Redesigning a minibinder for pyridoxal phosphate homeostasis protein, one candidate at a time

The target is pyridoxal phosphate homeostasis protein from Verrucomicrobiota, and the binder is a minibinder of 79 residues.

Target sequence: MNEVAENLAEVKERMAIAAQSSGRGVDEVSLVAVSKTWPAEHVQQAVDAGQRVFGENKLQEGQDKIPAMSDELEWHFIGGLQRNKVRKVFGLFHWVHSIDSLKLARYANGVATDMGIRPKVLLQVNIGRELSKGGFEVDELEDSFAEILQLEHLDLRGLMCIPPAVENPDDARIYFKEMVALRVRLQEQYGMNLPELSMGMSGDFEVAIQEGATMVRVGSSIFGARNYSR

Starting binder, the initial reference: SDEERRLRAERLAQVLRRILRRIEEYARENPGDRRQLAEVSALVSELLDKIENRPDDFNQADFEIVRRVQRILREFRRR

Predicted complex (target, then binder):
């Protein structure tokens, strides 16, 4: 068993323990294995160990890896999405986590309409209120949600966040609780279901699972630190 | 399709009805603000009439009104 396969098994065990400790079934949380900066060979090691769902931050890396690998894999775009890249991202990826403004949502809906598709999307929320980061401001999202629901060519499945960096994983818990509260408010105010919460990464995914994450995005705990050798 | 368009219009109408109910609740709880809330209610009622009777006329400017209404209602929610 190679190092990637061992790390993947360890991450999945940690996910199962976190889910169980909060009264959740293991199947309530899915792993998005973040393969950014890693060549297709490393991604294949995770595939050989049973992983089928992967996340990429950049269109160019997806264009290089996705066609080179099995078409049975599920690919999530989890990085910042520029408008000029929307069409190509929708043509390659099954999920987009990073619809982060009303302007982008409208544009993406127009592209999806023209393509005749209904891609699965999450709305990215700037839950930490960090001026330098993307994401909907919470009040802006709540104010705009009626219009977002009318964007018929986006299959809106839930919310995503990347909270501020914290030294202690437990310090991220407040942000995960706020994401859950926001989902509840939107579901109640608009009478609809938002099944997915994409939150939690290598440093805090156990905390995120305990708070209700349905997708966690783990890279370094599976593939190791970034590949500095080339 | 015509069916999908009809379903979207009904969904938006339900959202606007929820907003109207919330405005009525706030007006009961805040007698001193009834004039402002009546103006807000009139705006939402006009939008509801539009989506129910002229759904193809409901546009981005109408969504701007919805956003403005939601901002006003958030201030009452936080009291």
């Amino acid at each position: 068993m190679n190092e990637v396969a061992e790390n993947l098994a360890e991450v999945k065990e940690r996910m199962a323990i976190a889910a169980q400790s909060s009264g959740r079934g293991v199947d309530e949380v899915s792993l998005v294995a973040v393969s950014k900066t890693w060549p297709a060979e490393h991604v294949q090691q995770a595939v050989d160990a049973g992983q089928r769902v992967f996340g990429e931050n950049k269109l160019q890396e997806g264009q290089d890896k996705i066609p080179a690998m099995s078409d049975e894999l599920e690919w999530h775009f989890i990085g910042g999405l520029q408008r000029n890249k929307v069409r190509k991202v929708f043509g390659l990826f099954h999920w987009v986590h990073s619809i982060d403004s009303l302007k982008l949502a409208r544009y993406a809906n127009g592209v999806a309409t023209d393509m005749g598709i209904r891609p699965k999307v999450l709305l990215q929320v700037n839950i930490g209120r960090e001026l330098s980061k993307g994401g909907f401001e919470v009040d802006e999202l709540e104010d705009s949600f009626a219009e977002i629901l009318q964007l018929e060519h986006l299959d809106l499945r839930g919310l995503m966040c990347i909270p501020p960096a914290v030294e202690n994983p437990d310090d991220a818990r407040i942000y995960f609780k706020e994401m859950v509260a926001l989902r509840v408010r939107l579901q109640e105010q608009y009478g609809m279901n938002l099944p997915e919460l994409s939150m939690g990464m290598s440093g805090d995914f156990e905390v995120a699972i305990q708070e209700g994450a349905t997708m966690v995005r783990v890279g370094s705990s599976i593939f190791g630190a970034r590949n500095y050798s080339r | 399709s015509d069916e999908e368009r009809r379903l979207r219009a009904e969904r938006l109408a339900q959202v606007l009805r929820r907003i109207l109910r919330r405005i009525e609740e706030y007006a009961r709880e805040n007698p001193g603000d009834r004039r402002q809330l009546a103006e807000v209610s009139a705006l939402v009622s006009e939008l509801l009439d539009k989506i129910e009777n002229r759904p193809d006329d409901f546009n981005q400017a109408d969504f701007e009104i919805v956003r403005r209404v939601q901002r006003i209602l958030r201030e009452f929610r936080r009291r």

Every structure and every verdict on binding here is computed from models; nothing has been measured in a laboratory.

The first candidate carries the mutations Arg8→Lys/Phe63→Arg. The pair is predicted to be strongly harmful, so the reference is unchanged. In the reference, Arg8 on binder helix 1 lies against the target's Glu152 and forms a salt bridge with it, while Phe63 on helix 3 rests on the target's Ala146, Glu147 and Gln150. With both replaced, the model no longer settles on a trustworthy pose. A likely reason is that arginine at 63 swaps a nonpolar aromatic contact for a charged chain, though the lysine may contribute too.

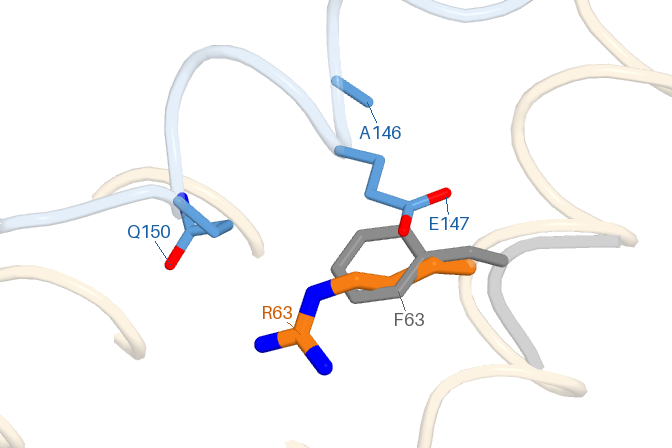
Phe63→Arg, with the old side chain in gray, the new one in orange and target residues Ala146, Glu147 and Gln150 in blue, the variant laid onto the earlier design's pose. In every panel, a dashed line is a polar contact in that particular model; the description keeps to bonds found in a majority of the models.

The next candidate combines Arg22→Gln/Arg74→Gln. Predicted affinity is far lower, and the reference stays in place. Arg22, on helix 1, only grazes the target's Gln189. Arg74, on helix 3, does much more: it lies along the target's Asp139 and makes salt bridges with Asp139 and Asp143. No dependable pose remains after the change. Glutamine is polar but uncharged, so losing the positive charge at 74 probably matters, although the two mutations are not tested apart.

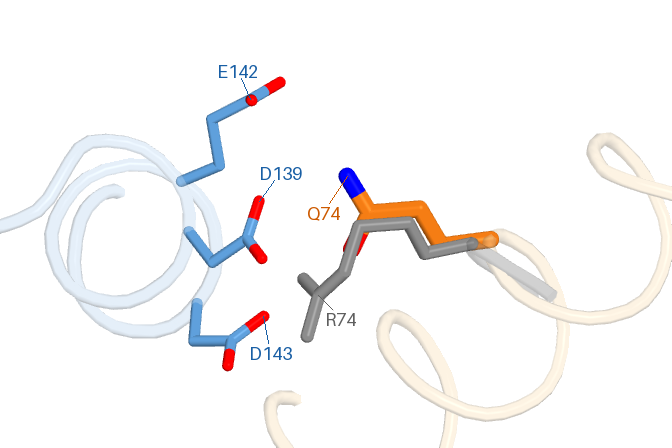
Arg74→Gln beside target residues Asp139, Glu142 and Asp143.

Arg8→Lys/Arg74→Lys leaves a positive charge at both positions. Even so, the modelled interface deteriorates badly, and the reference is kept. Arg8 pairs with the target's Glu152, and Arg74 with its Asp139 and Asp143; in the candidate neither contact can be read from a reliable pose. Because lysine is also positive, charge alone does not account for the loss. Arginine's larger head group may suit these acidic residues better.

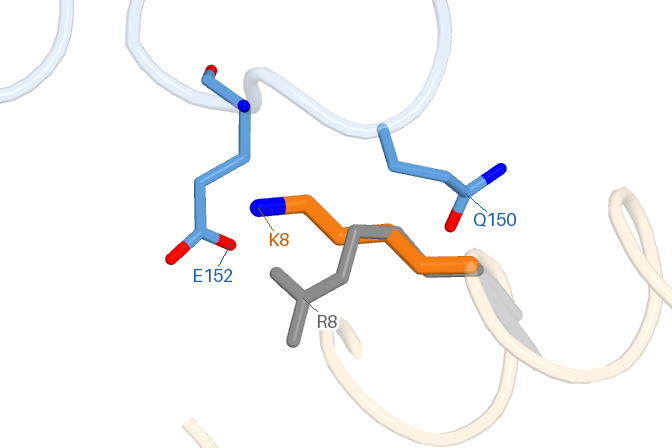
Arg8→Lys near target residues Gln150 and Glu152, with the variant laid onto the earlier design's pose.

Another candidate has Arg22→Ile/Val66→Gln. It is expected to reduce affinity severely, so nothing is carried forward. Both original residues are minor partners: Arg22 on helix 1 brushes the target's Gln189, and Val66 on helix 3 brushes its Ala146. The prediction loses its confident pose all the same. Such light contacts do not explain so large an effect. One possibility is that glutamine at 66 puts a polar group where a small nonpolar one had faced alanine.

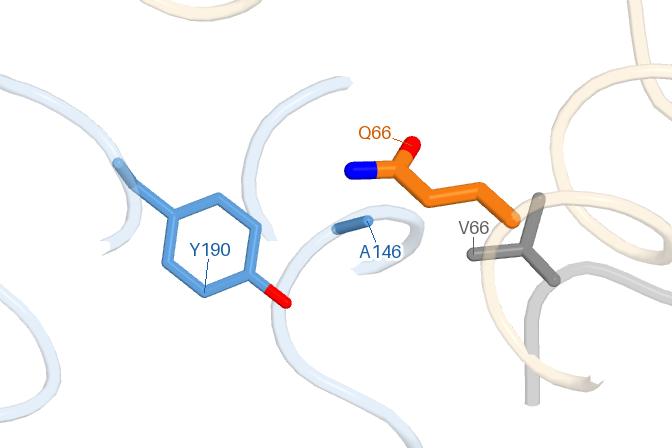
Val66→Gln beside target residues Ala146 and Tyr190.

Arg77→Gln/Arg78→Phe alters two neighbors near the end of helix 3. The pair is predicted to be very harmful, and the reference remains as it was. Arg77 lightly touches the target's Glu142 and Gln189, whereas Arg78 holds a salt bridge with its Asp139. Afterwards there is no pose to rely on. Two positive charges disappear beside an acidic stretch of the target, which plausibly weakens the attraction, but the result cannot be divided between them.

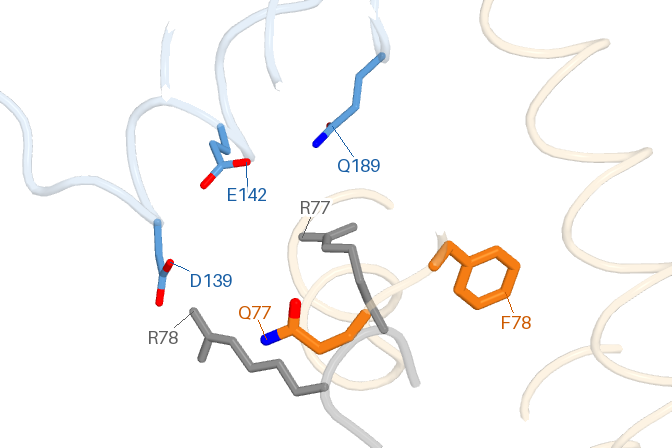
Arg77→Gln and Arg78→Phe near target residues Asp139, Glu142 and Gln189, with the variant laid onto the earlier design's pose.

Glu4→Ser/Arg71→Lys comes next. Predicted affinity is clearly higher, and this candidate becomes the new reference. Glu4, on helix 1, sits close to the target's Glu152, so two negative charges face each other; Ser4 makes only a slight contact there and carries no charge. On helix 3, Lys71 keeps the light touch on the target's Asp143 that Arg71 had. Relief of the repulsion at position 4 is a reasonable explanation, but the mutations arrive together and neither can claim the gain.

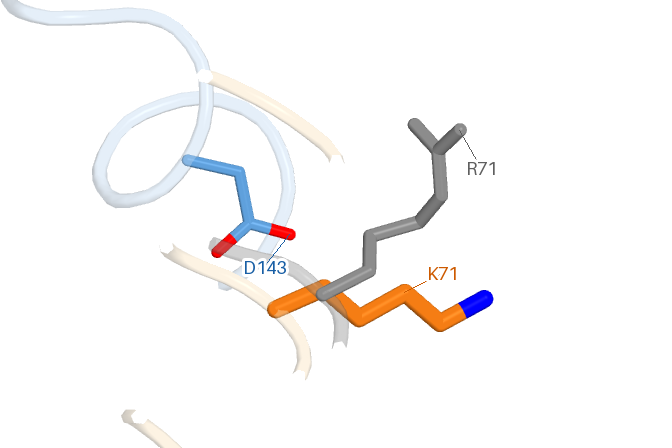
Arg71→Lys beside target residue Asp143.

Leu12→Phe/Arg78→Leu is built on that new reference. The modelled interface deteriorates sharply, and both mutations are dropped. Leu12, on helix 1, nestles against the target's Gln150, and Arg78 forms the salt bridge with its Asp139. Neither interaction survives in a confident pose. Leucine at 78 cannot pair with an aspartate, which may be part of the cause; the bulkier phenylalanine at 12 could be another.

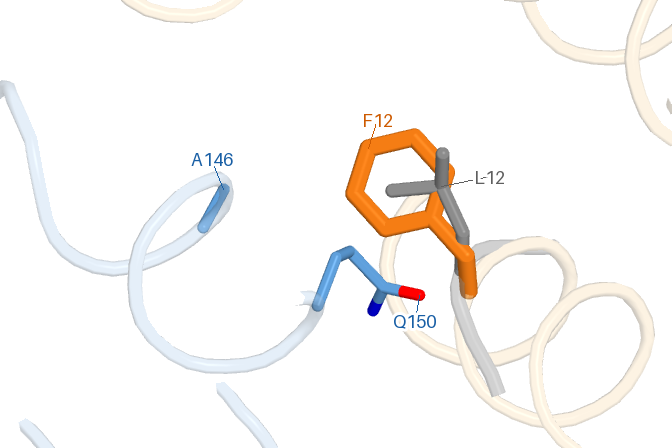
Leu12→Phe near target residues Ala146 and Gln150.

In Phe63→Met/Lys71→Phe, an aromatic ring leaves one helix 3 position and appears at another. The candidate is expected to reduce affinity greatly, and the reference holds. Phe63 covers the target's Ala146, Glu147 and Gln150, while Lys71 lightly meets its Asp143. The model gives no trustworthy replacement for either contact. Methionine is nonpolar but not aromatic, so the missing ring may count at 63, while phenylalanine at 71 also removes a positive charge near an aspartate.

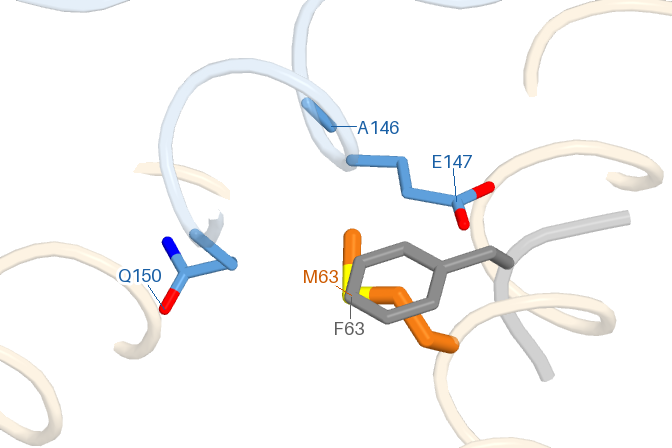
Phe63→Met beside target residues Ala146, Glu147 and Gln150.

Gln60→Asp/Arg67→Tyr changes two more helix 3 positions. It is predicted to be strongly harmful, and the reference does not move. This time the contacts remain readable. Gln60 had skimmed the target's Arg106 and Glu147; Asp60 sits near Glu147 with the same negative charge. Arg67 had rested on the target's Asp143; Tyr67 touches Glu140, Asp143 and Ser144 and hydrogen-bonds to Glu140. More contacts do not mean a better prediction here, perhaps because the pair makes the binder more negative against acidic residues.

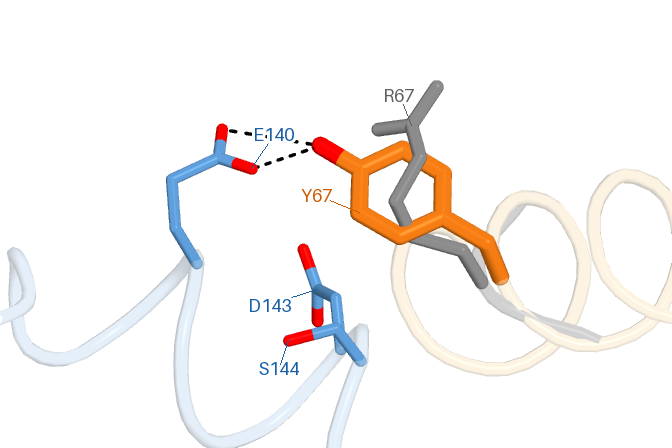
Arg67→Tyr near target residues Glu140, Asp143 and Ser144.

Ile19→Met/Arg28→Glu affects two helix 1 residues with no steady contact to the target. Predicted affinity is lower, so the reference is retained. The new methionine and glutamate do not acquire a steady contact either. The listed contacts therefore offer no explanation for the decline, and it would be unsafe to assign it to one mutation.

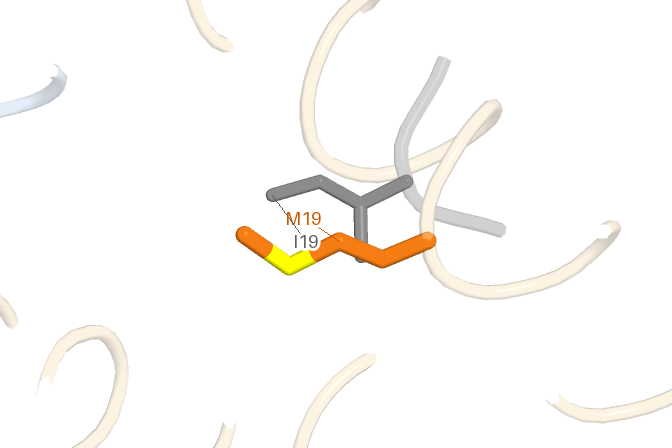
Ile19→Met on binder helix 1, with no target residue close enough to be drawn.

Gln60→Asp/Phe63→Trp returns to two positions seen before. The modelled interface deteriorates, and neither mutation is kept. Trp63 still covers the target's Ala146, Glu147 and Gln150, just as Phe63 does. Asp60 again brings a negative charge near the target's Glu147. Elsewhere, Leu12 loses its contact with the target's Gln150 and Gln70 its contact with Asp143, while Arg77 gains one with Arg185. The like charge at 60 may weigh against the pair, but the larger tryptophan cannot be cleared of blame.

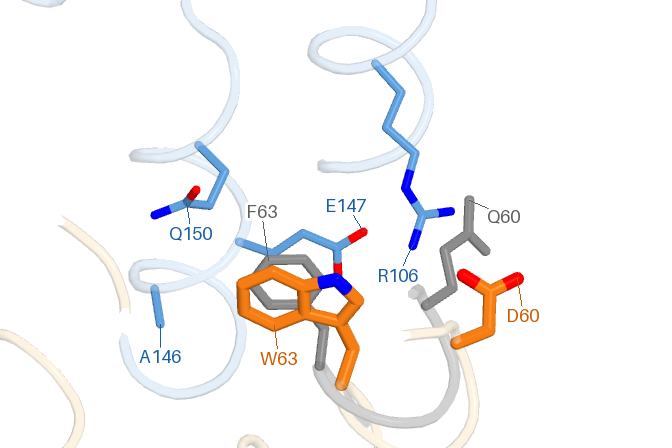
Gln60→Asp and Phe63→Trp beside target residues Arg106, Ala146, Glu147 and Gln150.

Phe63→Ile/Arg74→Ala trims two helix 3 contacts at once. The candidate is predicted to be highly harmful, leaving the reference unchanged. It gives up the aromatic contact with the target's Ala146, Glu147 and Gln150, along with the salt bridges from Arg74 to Asp139 and Asp143. No reliable pose is left. Alanine is small and uncharged, so it cannot stand in for arginine beside two aspartates; how much the isoleucine adds is unknown.

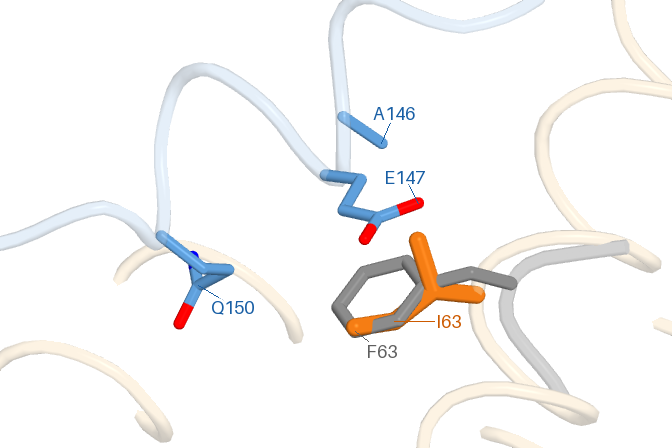
Phe63→Ile near target residues Ala146, Glu147 and Gln150, with the variant laid onto the earlier design's pose.

With Phe63→Trp/Arg74→Glu, position 63 stays aromatic but position 74 reverses its charge. Predicted affinity falls steeply, and the reference stands. Arg74 has been making salt bridges with the target's Asp139 and Asp143; glutamate would instead face them with a matching negative charge. Again the model finds no dependable pose. That expected repulsion is a sensible inference, although the tryptophan changes at the same time.

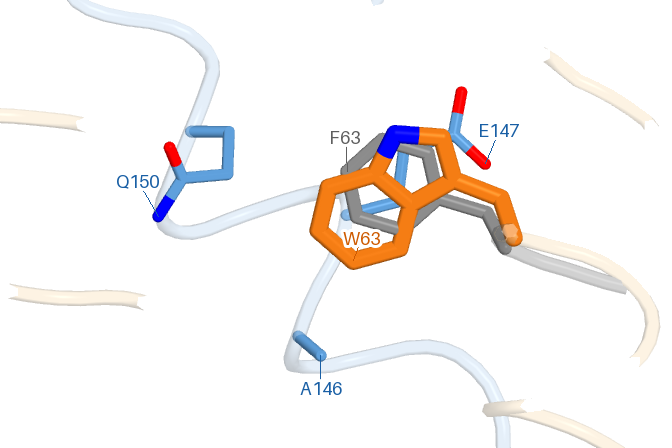
Phe63→Trp beside target residues Ala146, Glu147 and Gln150, with the variant laid onto the earlier design's pose.

Val15→Ile/Gln70→Met makes one mutation on each contacting helix. The pair is expected to enhance affinity clearly, and it becomes the reference. Val15, on helix 1, rests on the target's Tyr190; Ile15 reaches both Leu149 and Tyr190. On helix 3, Gln70 touches Asp143 and hydrogen-bonds to Tyr190, whereas Met70 gives up that bond and lies against Asp143 and Gln189. In addition, Arg18 gains a hydrogen bond to the backbone of the target's Gln189, and Arg77 a contact with Arg185. The extra nonpolar bulk at 15 probably helps, but the two mutations are not separated.

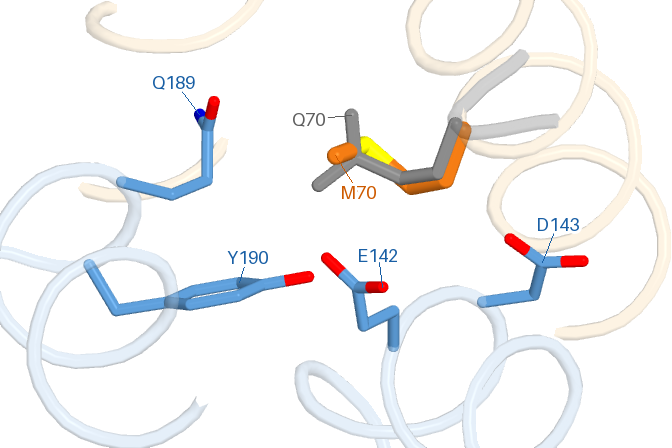
Gln70→Met near target residues Glu142, Asp143, Gln189 and Tyr190.

Ser4→Thr/Arg22→Asn now modifies helix 1. The modelled interface deteriorates, so the reference keeps Ser4 and Arg22. Thr4 touches the target's Glu152 as lightly as Ser4 does. Asn22 turns a glancing contact with the target's Gln189 into a hydrogen bond. Arg67 also gains a contact with Ser144, while Arg77 loses its contact with Arg185. On balance these contacts do not clearly explain the decline, and the added hydrogen bond is no guarantee of a better prediction.

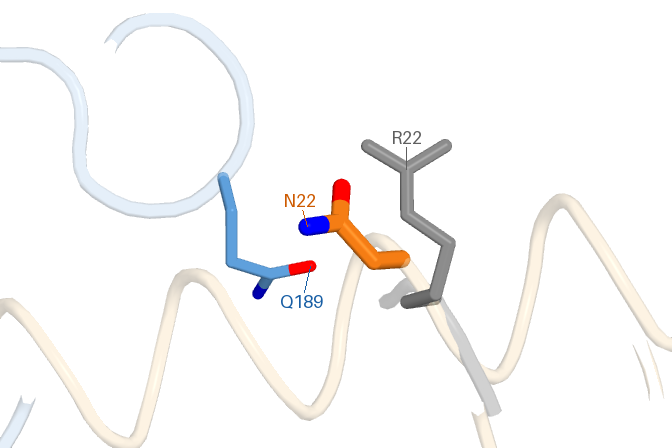
Arg22→Asn beside target residue Gln189.

Arg67→Phe/Arg78→Gly removes two arginines from helix 3. It is predicted to be severely harmful, and the reference is untouched. Arg67 had touched the target's Asp143 and formed a salt bridge with Glu147, despite having the like-charged Arg106 nearby; Arg78 had a salt bridge with Asp139. In the candidate the binder adopts a different pose, with Phe67 against the target's Ile17, Ala18 and Ser21 and Gly78 without a steady contact. Loss of both positive charges may loosen the hold on the original acidic site.

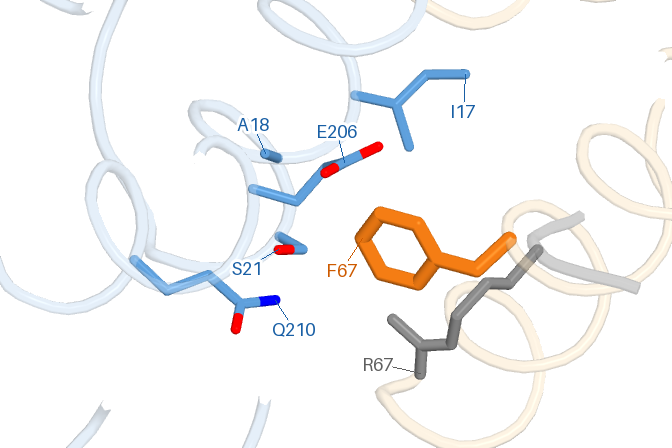
Arg67→Phe in the new pose near target residues Ile17, Ala18, Ser21, Glu206 and Gln210, with the old binder laid onto it.

Arg8→Lys/Met70→Leu exchanges two residues for chemically similar ones. Predicted affinity nevertheless drops by a wide margin, and the reference is preserved. Arg8 rests against the target's Glu152, but Lys8 shifts to Gln150. Met70 contacts Asp143 and Gln189, whereas Leu70 keeps Asp143 and trades Gln189 for Tyr190. The lost contact with acidic Glu152 may contribute, but these modest shifts do not fully explain so large a decline.

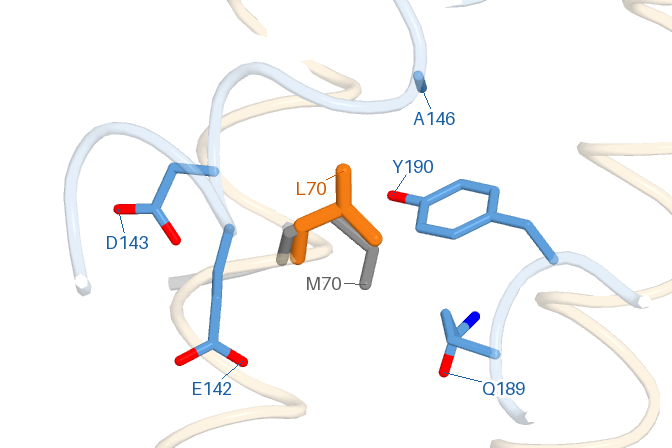
Met70→Leu near target residues Glu142, Asp143, Ala146, Gln189 and Tyr190.

Phe63→Leu/Arg77→Lys alters helix 3 at two contact positions. The candidate is expected to reduce affinity strongly, and it does not replace the reference. Phe63 rests on the target's Glu147 and Gln150, but Leu63 makes only faint contact with them. Arg77 forms a salt bridge with Glu142 and lies against Arg185; Lys77 merely grazes Gln189. New contacts from Arg22 to Gln189 and from Lys71 to Asp143 do not make up the difference. Leucine's smaller, non-aromatic side chain may explain the thinner contact at 63, while the lost salt bridge at 77 may also matter.

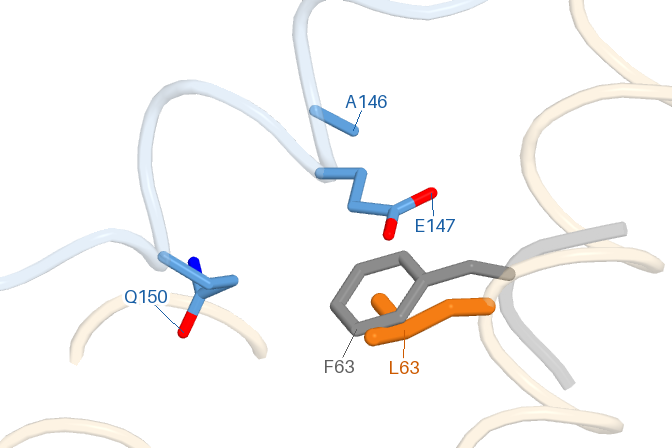
Phe63→Leu beside target residues Ala146, Glu147 and Gln150.

The best design overall is therefore the reference carrying Glu4→Ser, Val15→Ile, Gln70→Met and Arg71→Lys. Its predicted affinity is far higher than that of the starting binder, and its modelled interface is confident.

Final binder: SDESRRLRAERLAQILRRILRRIEEYARENPGDRRQLAEVSALVSELLDKIENRPDDFNQADFEIVRRVMKILREFRRR

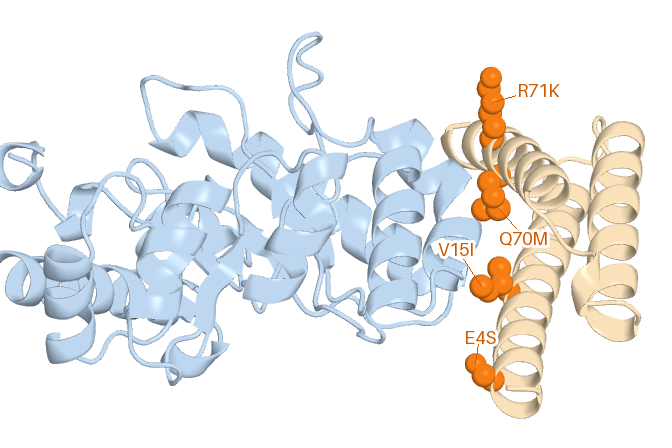
The whole final complex, with the target in pale blue, the binder in pale orange and the side chains that differ from the start as orange spheres.

What this target wants, according to the predictions, is a positive helix 3 facing its acidic residues, joined to a compact nonpolar patch. Arg67, Arg74, Arg77 and Arg78 form salt bridges with target residues among Asp139, Glu142, Asp143 and Glu147. The predictions favor keeping arginine at all four positions: every candidate that replaces one fares much worse, including those with lysine at 74 or 77. Each of those candidates also carries a second mutation, so the cost of any single change remains uncertain.

Position 63 favors phenylalanine, which rests on Glu147 and Gln150. Arginine, methionine, isoleucine, leucine and tryptophan all appear in weaker candidates, always with a partner mutation. On helix 1, Leu12 and Ile15 supply nonpolar contact with Gln150, Leu149 and Tyr190, while Arg18 hydrogen-bonds to the backbone of Glu188 and Gln189. Met70 adds contact with Asp143 and Gln189 from helix 3. Arg8 is best left as arginine beside Glu152, since lysine there features only in much weaker candidates.

The main thing to avoid is negative charge facing the target's acidic residues. Removing Glu4 accompanies an improvement, and aspartate at 60 appears only in candidates that decline, though none of these mutations is tested alone. Extra contacts or a new hydrogen bond should not be taken as proof of a gain, and neither should a conservative swap be assumed safe. Testing the paired mutations separately would show which of these preferences hold.